Researcher: The target is small nuclear ribonucleoprotein E: MSGRVQKVMIPPINFIFKLLQQHTPVSIWLFEQTDIRLQGQIRGFDEFMNIVLDDAVQVDAKNNKRELGRILLKGDNITLIQAI

The starting binder is this antibody Fv: VH: QVQLVQSGAEVKKPGASVKVSCKASGYTFTDSSIHWVRQAPGQGLEWVGWINIKDGKTFYAQKFRGRVTMTRDTSISTAYMELSRLRSDDTAVYYCARLDLNATILIIDYWGRGTLVTVSS VL: QAVLTQPPSVSGAPGQRVTISCTGSSSNIEASGLVHWYQQLPGTAPKLLIYGNNFRFSGVPDRFSGSKSGTSASLAITGLQAEDEADYYCQSGDKSIKARVFGGGTQLTVL

Computed backbone of the complex, before any changes:
């Protein structure tokens, strides 16, 4: 069960572009805030791996969810982008 | 249809401050960031920094940290860049430019016409 | 000194093909993976020409094209026309200085 999802450390631009094109839901892991995950769909990105996340939901360790809508994530705070 | 209208030319003395405005129209201002880029006479383009319009967060190129402040007023769809302790080598055309956060590749797409700031004694 | 290196000038005759190089490093073009190109006519603001290495912005003719390989990028213009006479800037992000960086610009002259 744990092997169904692949984790990718700061992926190549082409991989992010594919996730965007396929509308693949992602869980985003943050560098300095490890007690939450941000889930949503990648809408756009730039040369710094800054990512616009659409339909974003903050999920904490107890699985409590808070809807954030559309947010801009700075690339230097992203450690992992996990397809889900 | 996207327009960025900048404030007029300024002449300043060394040590003064300048505040340039950039009024946006033709799109949803809060769905963007505004970037500031300057161009000294006869020189190339130099990125100054940016402001995310929705939350007001900023990022400045290291060269300008401590001297530049970027702000916005969403009620009038206007971004501002203030540069303090001006020196003669700050003489340049200052451009504001839009980055559309609805785009797939987040890139500066539309530019204002520029604001000439001249710093001379 | 510009972080990205471009030739200061390039020239060509009407109808010819010219290329403009943009040389960076592992900390910018290679690390970011994205290069963009702007055209600046004299006395005007820059305008977006090519983005994401090889995508043409709206209204840009297909005789403009871009490519990227390793630490370098190239803008190609085929069927050169008088109105192509302008300054051209490449732009990328630099991870080590955490800033958007431009090339020094290339002045294209159509002879």
């Amino acid at each position: 069960m744990s092997g169904r999802v692949q984790k990718v450390m700061i992926p190549p631009i082409n991989f992010i572009f594919k996730l965007l094109q396929q509308h693949t839901p992602v869980s985003i892991w943050l560098f300095e805030q490890t007690d939450i995950r941000l889930q949503g769909q990648i809408r756009g990105f730039d040369e710094f791996m800054n990512i616009v996340l659409d339909d974003a939901v903050q999920v904490d360790a107890k699985n409590n969810k808070r809807e954030l809508g559309r947010i801009l994530l700075k690339g230097d705070n992203i450690t992992l982008i996990q397809a889900i | 249809q996207v327009q960025l209208v900048q404030s007029g030319a300024e002449v300043k003395k060394p040590g003064a401050s300048v505040k340039v405005s950039c009024k946006a129209s033709g799109y949803t201002f809060t769905d963007s960031s505004i970037h500031w880029v300057r161009q000294a006479p006869g020189q190339g383009l130099e990125w100054v920094g940016w402001i995310n319009i929705k939350d007001g967060k900023t990022f400045y190129a290291q060269k300008f940290r401590g001297r530049v402040t970027m702000t916005r007023d969403t009620s009038i769809s206007t971004a501002y860049m203030e540069l303090s302790r001006l020196r003669s080598d700050d003489t340049a055309v200052y451009y504001c430019a839009r980055l559309d956060l609805n785009a797939t590749i987040l890139i500066i797409d539309y530019w204002g016409r520029g604001t000439l700031v001249t710093v001379s004694s | 000194q510009a972080v990205l290196t471009q030739p200061p000038s390039v020239s060509g005759a009407p109808g010819q093909r010219v290329t403009i190089s943009c040389t960076g490093s592992s900390s910018n073009i290679e690390a970011s993976g994205l290069v963009h190109w702007y055209q600046q006519l004299p006395g005007t603001a820059p305008k977006l020409l090519i983005y994401g290495n090889n995508f043409r912005f709206s209204g840009v003719p297909d005789r403009f094209s871009g490519s990227k390989s390793g630490t370098s990028a190239s803008l190609a213009i085929t069927g050169l026309q008088a109105e192509d006479e302008a300054d051209y800037y490449c732009q990328s992000g630099d991870k080590s200085i955490k800033a958007r960086v431009f090339g020094g610009g290339t002045q294209l002259t159509v002879l």

Where do they meet?

Modeller: HC and LC mark the binder's heavy and light chains, each numbered sequentially; unprefixed residues are the target's. CDR-H3 pairs its backbone with the strand residue Phe45 and covers Val52 and Leu72. The light chain surrounds acidic Asp46 and Glu47, reaching Phe48 in a loop and Ile13 in a helix. All structures and effects of edits here are computed predictions rather than measurements.

Researcher: Does HC Lys54→Arg/LC Ser92→Asp bind more tightly than the start, our first baseline?

Modeller: No, predicted binding is essentially unchanged, so the baseline stays. Either basic residue at HC 54, in CDR-H2, only grazes Arg70. In CDR-L3, LC Ser92 skims Glu47, and aspartate puts a like charge nearby, yet the pair shows no net cost.

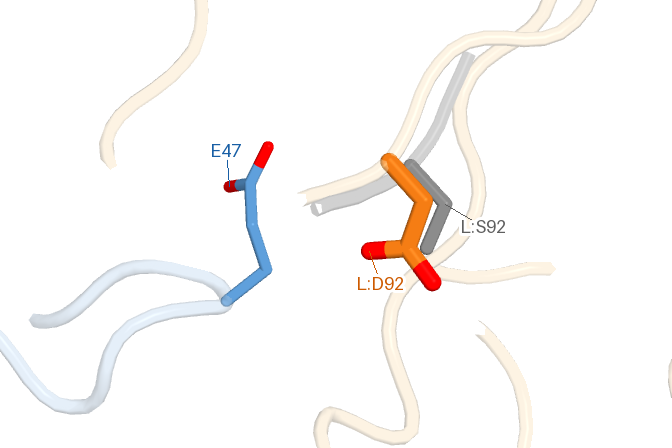
LC Ser92→Asp beside Glu47, with the old side chain gray, the new one orange and the target blue. These views use one predicted model apiece and draw its polar contacts as dashes; the discussion ignores those that don't recur across predictions.

Researcher: Is HC Ala103→Asp/HC Leu106→Ile better, worse or the same?

Modeller: Worse, by prediction. In CDR-H3, HC Ala103 brushes Arg43 and Gly44, while HC Leu106 rests against Gly44, Phe45, Asp46 and Val52 and pairs backbones with Phe45. The variant cannot be placed reliably. Isoleucine's branching near the backbone might disturb that fit, but either edit could be responsible.

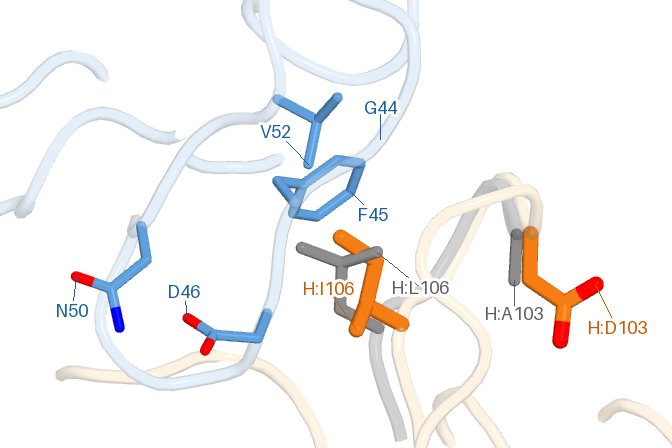
HC Ala103→Asp/HC Leu106→Ile with target Gly44, Phe45, Asp46 and Val52.

Researcher: Does LC Arg100→Tyr compromise binding relative to the baseline?

Modeller: Yes, it compromises predicted binding. This CDR-L3 arginine forms salt bridges with Asp46 and Glu47 and leans on Phe48. No dependable arrangement emerges with tyrosine, plausibly because the acidic pair loses its positive partner.

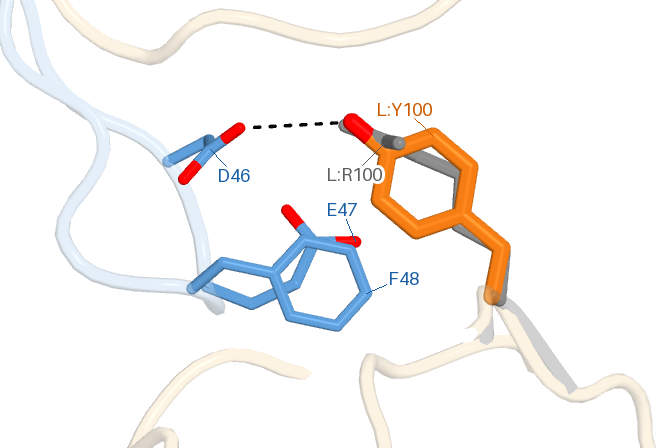
LC Arg100→Tyr with target Asp46, Glu47 and Phe48.

Researcher: Does the LC Leu34→Tyr variant bind more tightly?

Modeller: No, modelled binding is weaker. The CDR-L1 leucine nestles among Ile13, Phe45, Asp46 and Glu47. Tyrosine's contacts are uncertain, but its long, rigid ring may not fit that space.

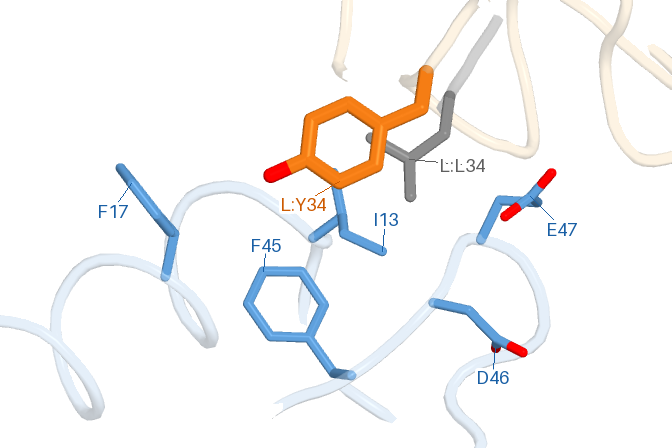
LC Leu34→Tyr amid target Ile13, Phe45, Asp46 and Glu47.

Researcher: How does HC Thr104→Glu compare with the baseline?

Modeller: It is predicted to be better and becomes the baseline. Both residues at this CDR-H3 position touch Leu20 and form a backbone hydrogen bond with Phe45. Elsewhere, LC Phe55 gains contact with Phe17. Glutamate makes no new salt bridge, and its own contacts don't explain the gain.

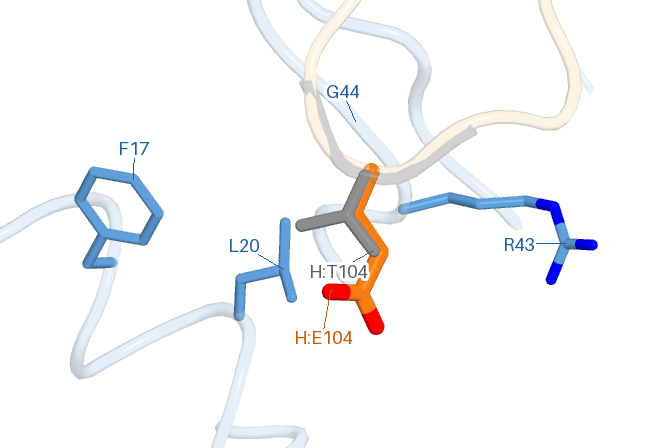
HC Thr104→Glu with target Phe17, Leu20, Arg43 and Gly44.

Researcher: Does HC Leu101→Ile/LC Ser32→Phe compromise binding?

Modeller: Yes, severely, in the prediction. HC Leu101 in CDR-H3 covers Val52 and Leu72, and LC Ser32 in CDR-L1 sits against Glu47. Afterwards, the binder's placement is uncertain. Phenylalanine could crowd the Glu47 loop, though the edits' effects cannot be separated.

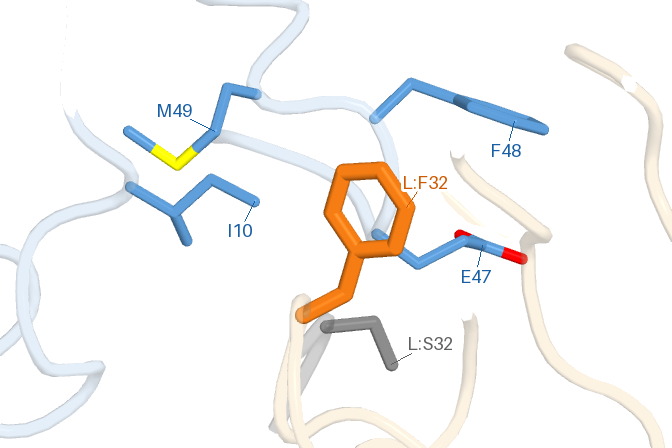
LC Ser32→Phe near target Ile10, Glu47, Phe48 and Met49.

Researcher: Does HC Leu99→Lys/LC Arg100→Tyr bind more tightly than the baseline?

Modeller: Yes, predicted binding is far tighter, and both edits are carried forward. HC Leu99 in CDR-H3 has no consistent target contact, whereas lysine forms a salt bridge with Asp46. LC Tyr100 gives up arginine's salt bridges but hydrogen-bonds to Asp46 and Asn50 and lies against Asp46, Glu47 and Phe48. HC Lys54 also gains a hydrogen bond to the Arg70 backbone, and HC Phe59 meets Phe48 and Asp76, while LC Phe55 leaves Phe17.

Since this tyrosine alone hurts the starting design, a likely reading is that lysine takes over supplying the charge, making a ring affordable. The lysine's effect alone is unknown.

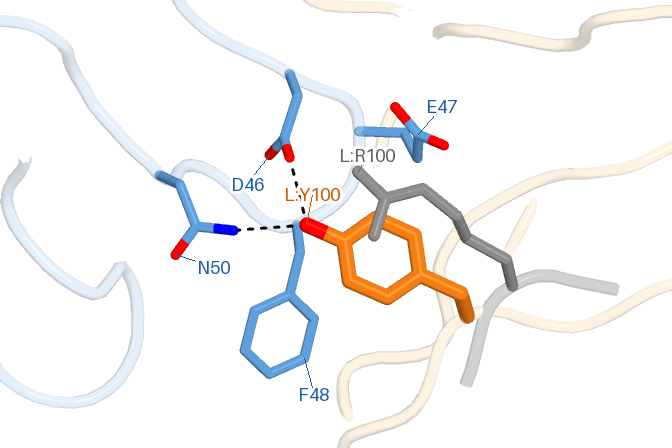
LC Arg100→Tyr with target Asp46, Glu47, Phe48 and Asn50.

Researcher: Is HC Ser33→Leu better, worse or the same?

Modeller: Better, as computed, and it joins the baseline. The CDR-H1 serine makes no lasting contact, while leucine reaches Leu72, a hydrophobic pairing that probably explains the gain. Meanwhile, HC Asn52 and HC Leu101 lose contact with Leu72, and HC Phe59 with Asp76.

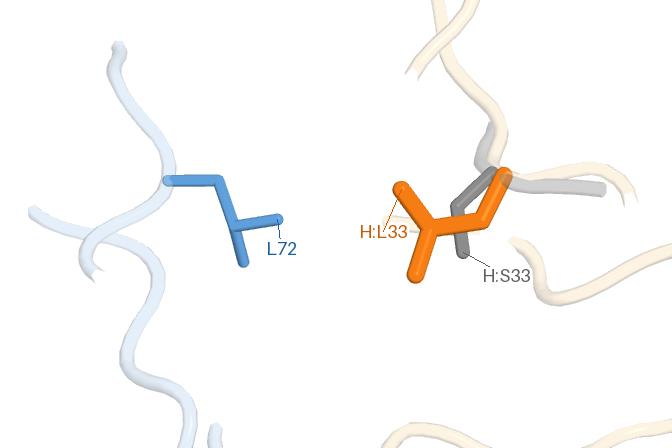
HC Ser33→Leu beside target Leu72.

Researcher: Does HC Leu101→Thr compromise binding?

Modeller: No, it is predicted to match the baseline, which keeps leucine. Leucine rests on Val52, whereas the smaller threonine only brushes Val52 and Arg43, and HC Lys54 loses its bond to Arg70. Close packing here seems dispensable in this background.

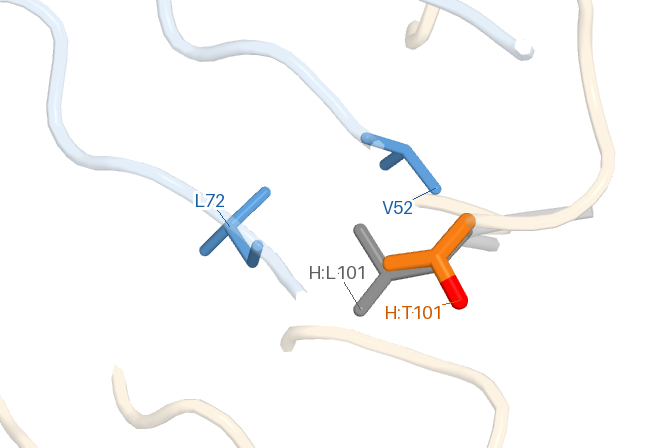
HC Leu101→Thr with target Val52 and Leu72.

Researcher: Does HC Asn102→Asp/LC Gly93→Asn bind more tightly?

Modeller: No, binding is expected to be far weaker. HC Asn102 in CDR-H3 hydrogen-bonds to Arg70, and LC Gly93 in CDR-L3 lies just within reach of Glu47. Aspartate might seem suited to arginine, but the variant yields no trustworthy complex. Altered hydrogen bonding or crowding at the former glycine could be responsible.

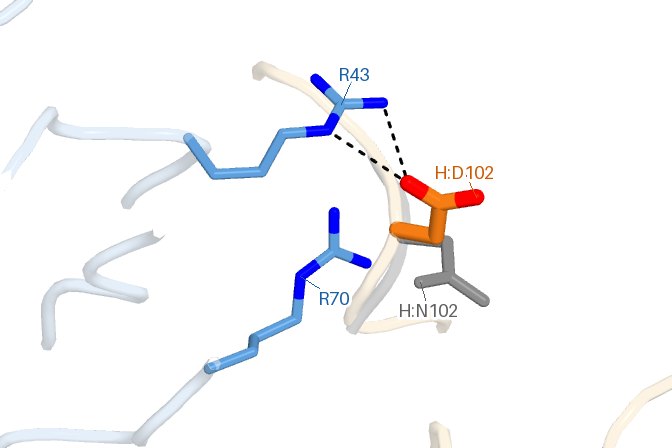
HC Asn102→Asp with target Arg43 and Arg70.

Researcher: Where does HC Leu106→Trp/LC Ser32→Asn stand against the baseline?

Modeller: Far worse, by prediction. HC Leu106 fits against the Phe45 strand and Val52, while LC Ser32 touches Glu47 and hydrogen-bonds to its backbone. The new contacts are unresolved. Both edits add bulk at close quarters, so either may obstruct the fit.

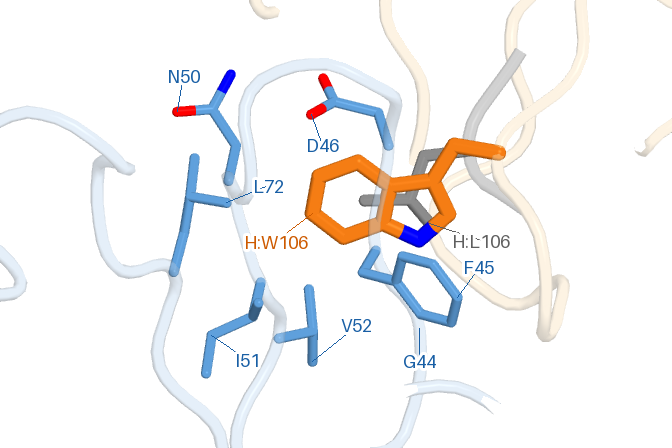
HC Leu106→Trp with target Gly44, Phe45, Asp46, Val52 and their neighbours.

Researcher: Does LC Ser92→Lys compromise binding?

Modeller: Yes, the predicted loss is large. Lysine, like serine, hardly reaches Glu47, but contacts shift elsewhere. HC Leu33 leaves Leu72, HC Lys54 leaves Arg70 and HC Phe59 leaves Phe48, while LC Phe55 meets Phe17 and LC Lys98 forms a salt bridge with Asp76. The long side chain may change how the chains sit on the target.

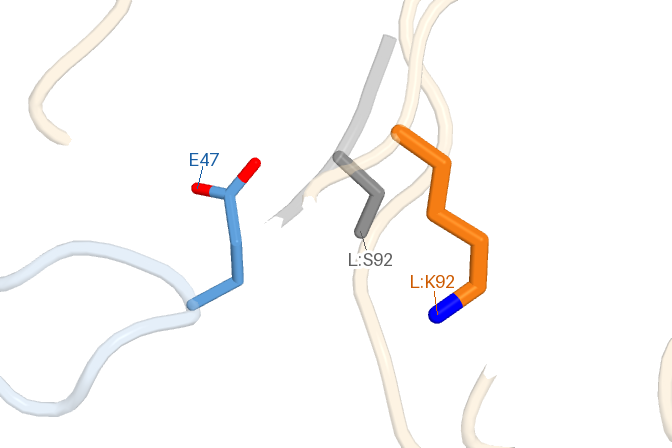
LC Ser92→Lys beside target Glu47.

Researcher: Does the LC Gly33→Val variant bind more tightly?

Modeller: No, computed binding is weaker. In CDR-L1, valine turns glycine's glancing contact with Ile13 into packing, but HC Lys54 loses its bond to Arg70. The added hydrophobic contact may come at the cost of a loop shape that glycine permits.

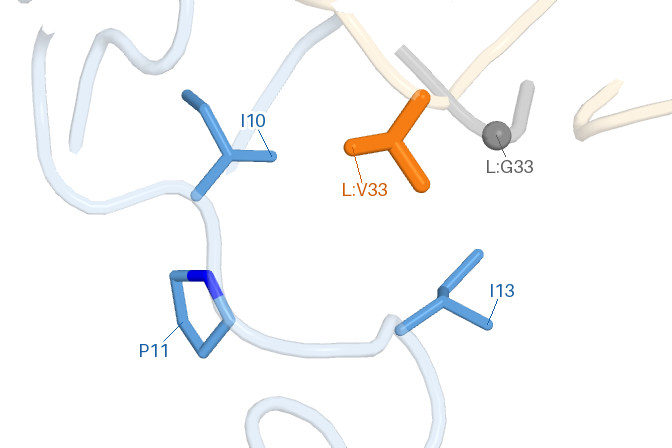
LC Gly33→Val near target Ile10, Pro11 and Ile13.

Researcher: Is HC Asn102→Gln/LC His36→Lys better, worse or the same?

Modeller: Far worse in the prediction. HC 102 trades its Arg70 hydrogen bond for a backbone hydrogen bond with Arg43. LC 36, in CDR-L1, trades a hydrogen bond to Glu47 for a salt bridge. However, HC Lys99 loses its own bridge to Glu47, HC Leu33 loses Leu72 and HC Phe59 loses Phe48. The lysines may compete, though neither edit is isolated.

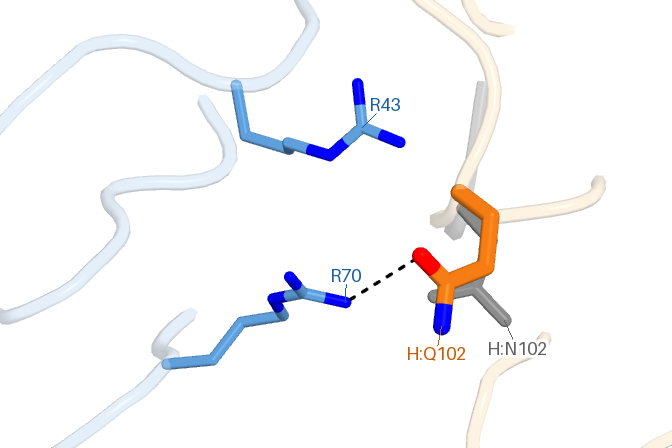
HC Asn102→Gln with target Arg43 and Arg70.

Researcher: Does LC Tyr100→Lys compromise binding?

Modeller: Yes, modelled binding falls sharply. Lysine bridges to Glu47 and still touches Phe48, but tyrosine's hydrogen bonds to Asp46 and Asn50 disappear. HC Lys99 again loses Glu47, HC Phe59 loses Phe48 and HC Lys54 loses Arg70. With HC Lys99 present, another charge apparently offers less than the ring and hydroxyl.

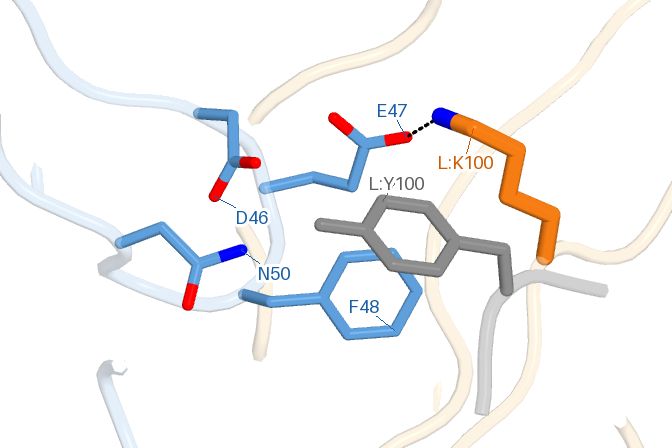
LC Tyr100→Lys with target Asp46, Glu47, Phe48 and Asn50.

Researcher: Which design is best overall?

Modeller: The one carrying HC Ser33→Leu/HC Leu99→Lys/HC Thr104→Glu/LC Arg100→Tyr. Its interface is confidently modelled, and it is predicted to bind far better than the start: VH: QVQLVQSGAEVKKPGASVKVSCKASGYTFTDSLIHWVRQAPGQGLEWVGWINIKDGKTFYAQKFRGRVTMTRDTSISTAYMELSRLRSDDTAVYYCARKDLNAEILIIDYWGRGTLVTVSS VL: QAVLTQPPSVSGAPGQRVTISCTGSSSNIEASGLVHWYQQLPGTAPKLLIYGNNFRFSGVPDRFSGSKSGTSASLAITGLQAEDEADYYCQSGDKSIKAYVFGGGTQLTVL

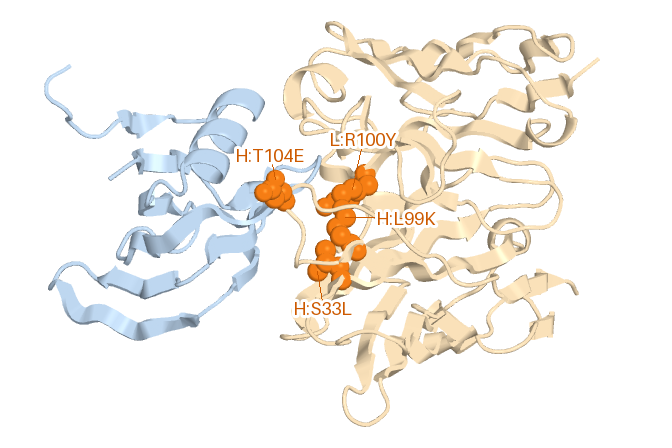
The whole final complex, with the target pale blue, the binder pale orange and side chains that differ from the start as orange spheres.

Researcher: What does this target want from a binder?

Modeller: The predictions favor a well-placed positive charge at Asp46 and Glu47, supplied by HC Lys99 and surrounded by hydrogen bonds from LC Tyr100, LC His36, LC Gln91 and LC Ser32. They favor backbone pairing with Phe45 through HC Glu104 and HC Leu106, and leucine-sized hydrophobic side chains at HC 33, HC 106 and LC 34. HC Asn102 provides a neutral polar partner for Arg70, while HC 101 accepts leucine or threonine.

They disfavor leaving the acidic pair without a positive partner, adding further lysines around Glu47, and enlarging LC Gly33 or LC Leu34. Extra bulk at LC 32, LC 93 or HC 106 also looks risky, though that evidence comes only from paired edits.